The target is a restriction endonuclease type IV Mrr domain-containing protein from Clostridia.

Target sequence: MGEVTRILAALKTVRPSPTCEEYDLHHLVAQALEKAGIPFTHEAHLEKGARIDFLAGTIGIEVKKRAARATIMKQIGRYLDSASVSCLIVATRHGVDLPAKLHGKPVYTVCLSRNWGIAI

Starting minibinder: NLDLSGYSRSSVRRMARRNMRRVRTAMRNLREYRRNWRGGPDRELEAELYSTRARADELKAAFADSPELVALLDEFRALITETIAELEAAQ

The two are predicted to dock like this:
Amino acid sequence: MGEVTRILAALKTVRPSPTCEEYDLHHLVAQALEKAGIPFTHEAHLEKGARIDFLAGTIGIEVKKRAARATIMKQIGRYLDSASVSCLIVATRHGVDLPAKLHGKPVYTVCLSRNWGIAI
Amino acid sequence: NLDLSGYSRSSVRRMARRNMRRVRTAMRNLREYRRNWRGGPDRELEAELYSTRARADELKAAFADSPELVALLDEFRALITETIAELEAAQ
Repeated sequence: MGEVTRILAALKTVRPSPTCEEYDLHHLVAQALEKAGIPFTHEAHLEKGARIDFLAGTIGIEVKKRAARATIMKQIGRYLDSASVSCLIVATRHGVDLPAKLHGKPVYTVCLSRNWGIAI
Repeated sequence: NLDLSGYSRSSVRRMARRNMRRVRTAMRNLREYRRNWRGGPDRELEAELYSTRARADELKAAFADSPELVALLDEFRALITETIAELEAAQ
């Protein structure tokens, strides 16, 4: 199983309550990664003062409560310019439409609210 | 696809059993959400509930001759409807 696939599987276990704030989402994501045995750095520093929520090897993970697409696009563009980041996973409380590639690197999205698994 | 024409009776039974497992899992997950809900709106989940209720109606129509699945879908639909009402009241 590829490392991105392992991280995505871990993130699919995160089930945020309606009252979760962004800090709570970070905590839940950290717990999910720890439970899956995935080493990571929380609040990892990148070039030019950029800071990404999580870095697992070269896989970046950004966690957002609200999906302001334009803000997310600008932020993730900066992360993907870093040589430390080979691809990015954007985990949002609510869905966001992002391109599958940006700056030549893959971008994955996870809608955390869908993890409750009520769809049939 | 919801068109079951062209499938054997055994295939339809297998499909119905698979759907029953999916519905049971979804119902368990919705009950867990409800136990963890401390009040407050959840517009994304509410939209998902509306969509899932419509899907349950589609499955019920397609599997009308599978009474156990129909009964389970009715139960799930009722839980969805109750949950929507509670979420809307919390706004």

All structures and binding outcomes here come from computational prediction, not from measurement.

Trial 1 is L45F, in the binder's second helix, where the leucine rests against target I118. Computed binding goes up. The phenylalanine keeps I118 and also reaches target W116, so the larger ring probably covers more of this hydrophobic patch. This design becomes the parent.

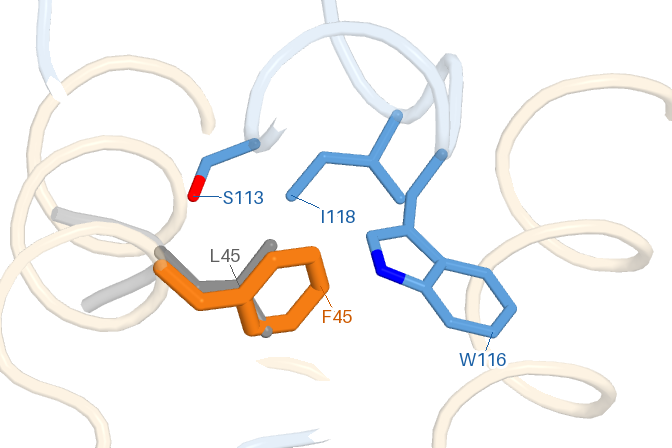
L45F beside target S113, W116 and I118, with the old side chain gray, the new one orange and target residues blue. In every panel, a dashed line is a polar contact in that particular model; only those that persist from model to model count as bonds in the text.

Trial 2 combines F45Y, at that W116/I118 patch, with F76L in helix 3, where the phenylalanine contacts target I120. The modelled interface deteriorates, and the parent stays. L76 still meets I120, but the pose shifts, Y45 misses W116, and binder N29 loses its hydrogen bond to the W116 backbone. A hydroxyl may suit this greasy spot poorly, though F76L could also be responsible.

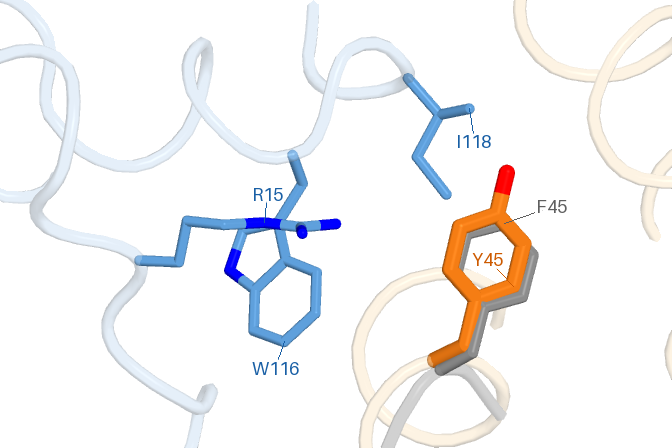
F45Y with target R15, W116 and I118, the old binder laid onto the new pose.

Trial 3 makes A26T in helix 1 and E44R in helix 2. The alanine sits against target I118, and the glutamate against target R93 and H94. The pair is computed to be highly unfavorable, with no reliable binding pose. Arginine might be repelled by R93, or threonine might crowd I118. Neither mutation is kept.

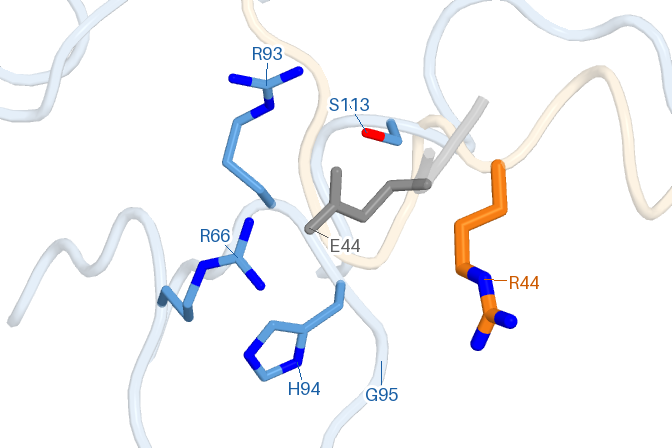
E44R laid onto the parent's pose, near target R66, R93 and H94.

In trial 4, E32I replaces a helix 1 glutamate lying against target W116, while F45I replaces the ring touching W116 and I118. The modelled interface improves, and both carry forward. I45 retains both partners, whereas I32 only grazes target R15 and W116. Position 45 apparently need not be aromatic, but the contacts don't explain the gain.

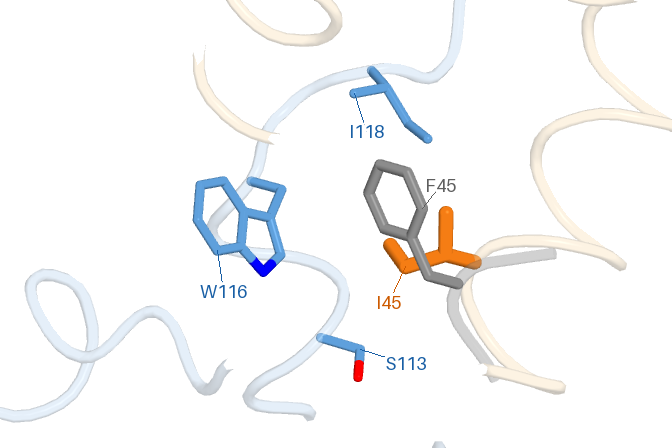
F45I with target S113, W116 and I118.

Trial 5 pairs R22A, at a helix 1 arginine touching target I120, with G40F, at a loop glycine that just brushes target P18. Together they are predicted to stabilize the complex, giving a new parent. A22 has little contact with I120, but F40 lies against target P18 and T19, and binder W37 picks up target S17 and W116. Aromatic rings stack well on proline, which makes F40 a plausible contributor, although it is not tested alone.

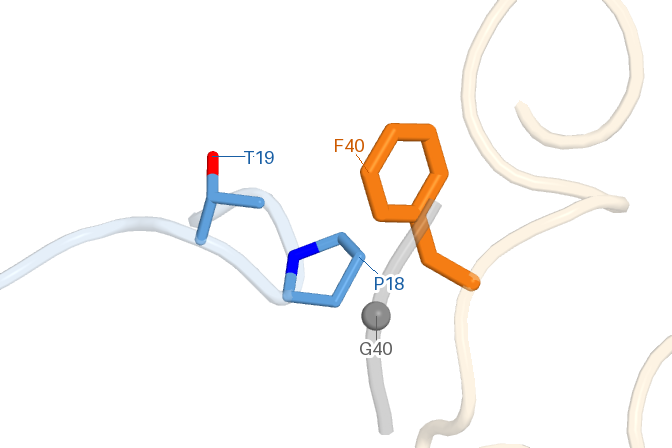
G40F next to target P18 and T19.

Trial 6 restores two earlier residues through A22R and I45F. The alanine is at the edge of target I120, and the isoleucine contacts target W116 and I118. Computed binding drops sharply, leaving no dependable pose, so the parent stands. R22 and F45 coexisted after trial 1, which suggests that their effect depends on the residues since introduced at 32 and 40.

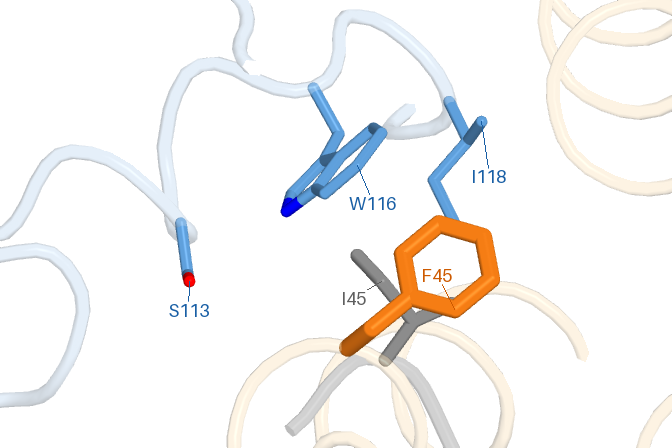
I45F with target S113, W116 and I118.

Trial 7 is E48T alone, in helix 2. The glutamate contacts target A119 and forms a salt bridge with target R114. The mutation is computed to be favorable and joins the parent. Threonine keeps A119 but gives up R114, and binder I45 slips off I118. These losses don't account for the improvement. Perhaps a short, neutral side chain is cheaper to bury beside A119, and the salt bridge was worth little.

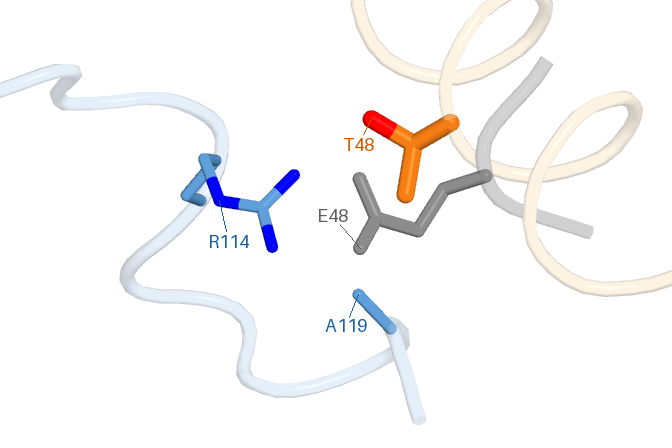
E48T with target R114 and A119.

Trial 8 tries L30V, at a helix 1 leucine against target I118, and I45M, at the isoleucine against target W116. The modelled interface deteriorates badly, and both are dropped. V30 still touches I118 and M45 reaches both W116 and I118, yet binder V23 and T52 lose target I120, and T48 loses target A119. The reshaped core may seat the target's C-terminal tail less well.

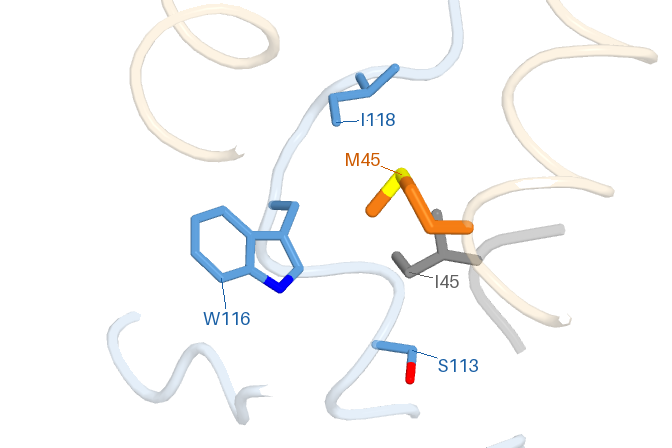
I45M with target S113, W116 and I118.

Trial 9 introduces V23S in helix 1 and I45A, at residues touching target I120 and W116 respectively. Computed binding falls steeply, and no credible pose emerges. Both mutations strip away hydrophobic surface, so either could leave a large target side chain poorly covered. The parent is retained.

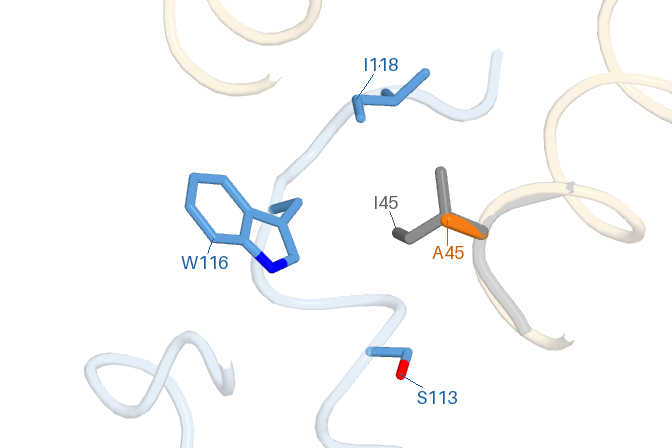
I45A laid onto the parent's pose, with target S113, W116 and I118.

Trial 10 changes only N29D, in helix 1. The asparagine lies against target W116 and G117, hydrogen bonds to their backbone, and also bonds to target R15. This is predicted to destabilize the complex severely, and is not kept. Aspartate makes a salt bridge with R15 and still touches G117, but the backbone bonds vanish. The likely reason is that an amide can both donate and accept hydrogen bonds, while a carboxylate only accepts.

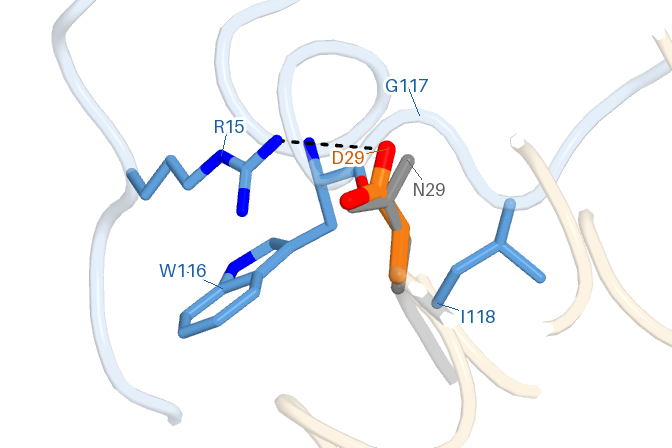
N29D among target R15, W116, G117 and I118.

Trial 11 makes R55S and A56V in helix 2, where the arginine leans on target I120 and the alanine only skims it. Computed binding goes far down, leaving the parent in place. Neither new residue makes much contact with I120, and binder T52 loses it too. The arginine's long aliphatic stem probably forms a wall around I120 that valine next door cannot replace.

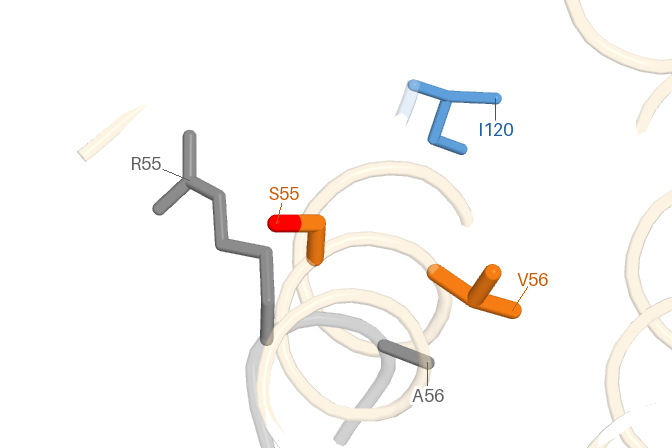
R55S and A56V beside target I120.

Trial 12 couples Y33F, at a helix 1 tyrosine spanning target W116 and I118, with F40Q, at the ring on target P18 and T19. The combination is computed to be strongly unfavorable and is set aside. F33 holds its partners and adds P18, but Q40 scarcely reaches the target, and binder W37 loses target S17 and W116. Losing the ring at 40 looks the likelier cause, though the tyrosine hydroxyl may matter too.

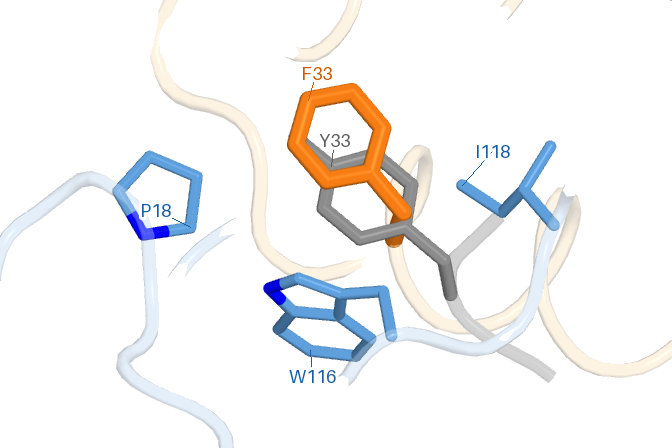
Y33F with target P18, W116 and I118.

Trial 13 puts Y33L alone at that same site between target W116 and I118. The modelled interface deteriorates greatly, so the tyrosine stays. Leucine touches only W116. Binder T48 and L49 pick up I118, but W37 again loses S17 and W116, and F40 loses target T19. Tyrosine seems to both span the patch and support the neighboring aromatics.

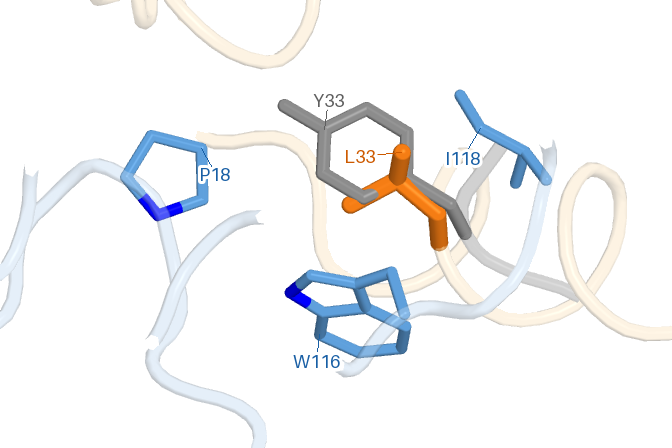
Y33L with target P18, W116 and I118.

Trial 14 brings A22M, on the fringe of target I120, together with W37R, at the helix 1 tryptophan touching target S17, P18 and W116. Computed binding plunges, the pose becomes uncertain, and neither is adopted. A flexible, charged arginine is probably a poor substitute for the broad indole, but the methionine's share is unknown.

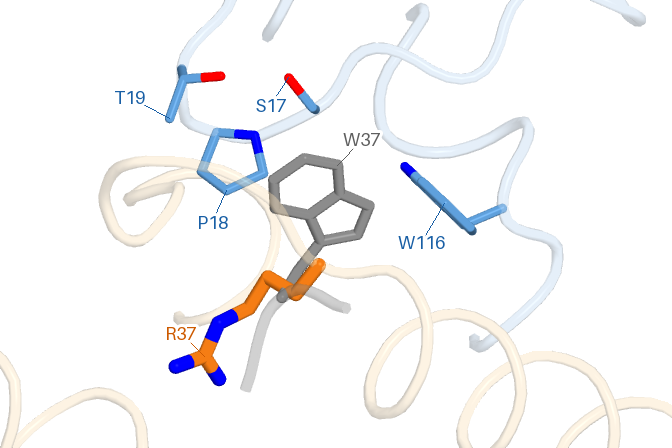
W37R laid onto the parent's pose, with target S17, P18, T19 and W116.

Trial 15 consists of D42M and I45V. The loop aspartate touches target P18 and forms a salt bridge with target R93, while the isoleucine contacts target W116. The pair is predicted to destabilize the complex heavily, with no trustworthy pose, and the parent remains. Methionine cannot pair with R93, and valine may be too short for W116.

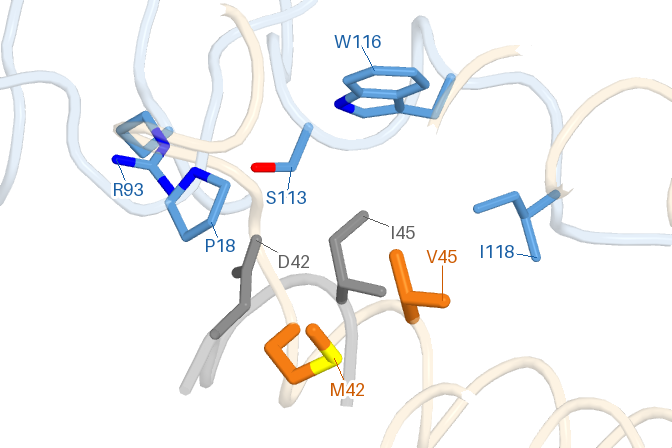
I45V and D42M laid onto the parent's pose, with target P18, R93, W116 and I118.

In trial 16, D42I replaces the same partner of target P18 and R93, and L59G removes a helix 2 leucine that only grazes target I120. Computed binding goes down drastically, with no convincing placement of the binder, so both are discarded. Losing the aspartate is a shared suspect with trial 15, but glycine could also weaken the helix.

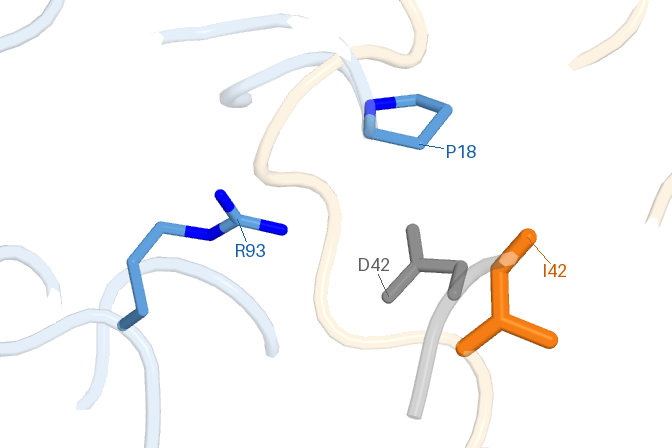
D42I laid onto the parent's pose, with target P18 and R93.

Trial 17 applies P41Y, at a loop proline lightly touching target P18, and E44L, at the glutamate against target H94. This is computed to be very unfavorable, and no pose is well supported. The proline may shape the loop carrying binder F40 and D42, or leucine may suit the polar surroundings of H94 poorly. The parent is unchanged.

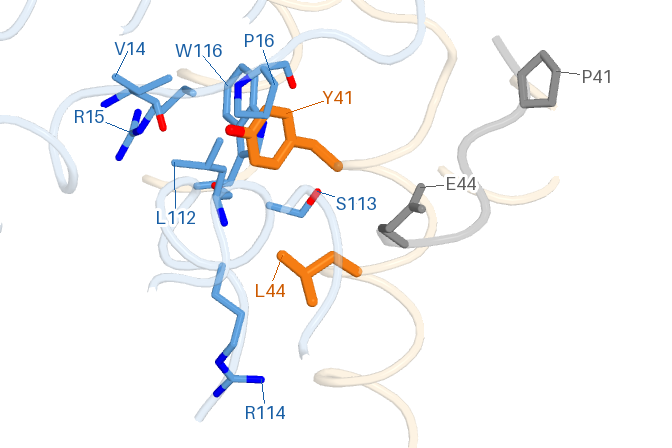
E44L and P41Y laid onto the parent's pose, with target R15, P16, S113, R114 and W116.

Trial 18 is L30R, at the leucine against target I118. Computed binding collapses, and the model cannot place the binder with confidence. The mutation presumably forces a charge into a hydrophobic contact, and it is not kept.

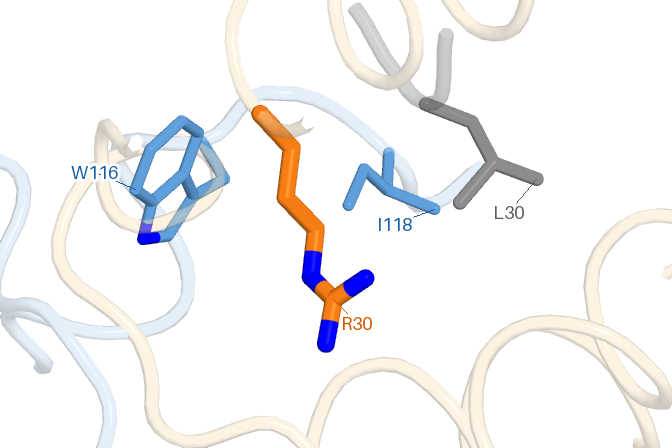
L30R laid onto the parent's pose, with target W116 and I118.

The best design overall comes from trial 7 and carries R22A, E32I, G40F, L45I and E48T. Its predicted binding is far better than the start's, and its interface is modelled with confidence.

Final sequence: NLDLSGYSRSSVRRMARRNMRAVRTAMRNLRIYRRNWRGFPDREIEATLYSTRARADELKAAFADSPELVALLDEFRALITETIAELEAAQ

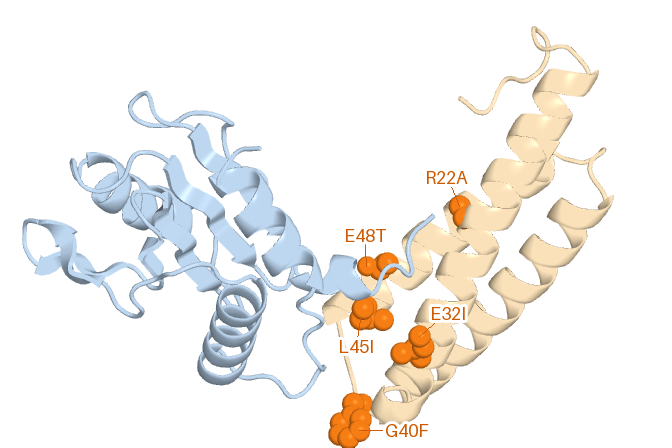
The final complex, target pale blue and binder pale orange, with side chains that differ from the start as orange spheres.

The predictions favor a binder that wraps the target's W116 to I120 tail in hydrophobic side chains. In the binder, Y33 and I45 cover W116, A26, L30 and Y33 hold I118, and V23, T52, R55 and F76 surround I120. Aromatics at 37 and 40 extend the interface over target P18, and D42 pairs with target R93.

Single mutations give the clearest guidance: keep the amide of N29 for the target's backbone, prefer tyrosine to leucine at 33, avoid arginine at 30, and choose threonine over glutamate at 48. Position 45 favors a sizable hydrophobe, with the best choice depending on its neighbors. Paired mutations argue more tentatively against shrinking 23, 45 or 55, removing the rings at 37 and 40, or losing the acids at 42 and 44. A salt bridge alone is a poor guide here, since computed binding falls when N29D adds one and rises when E48T removes one.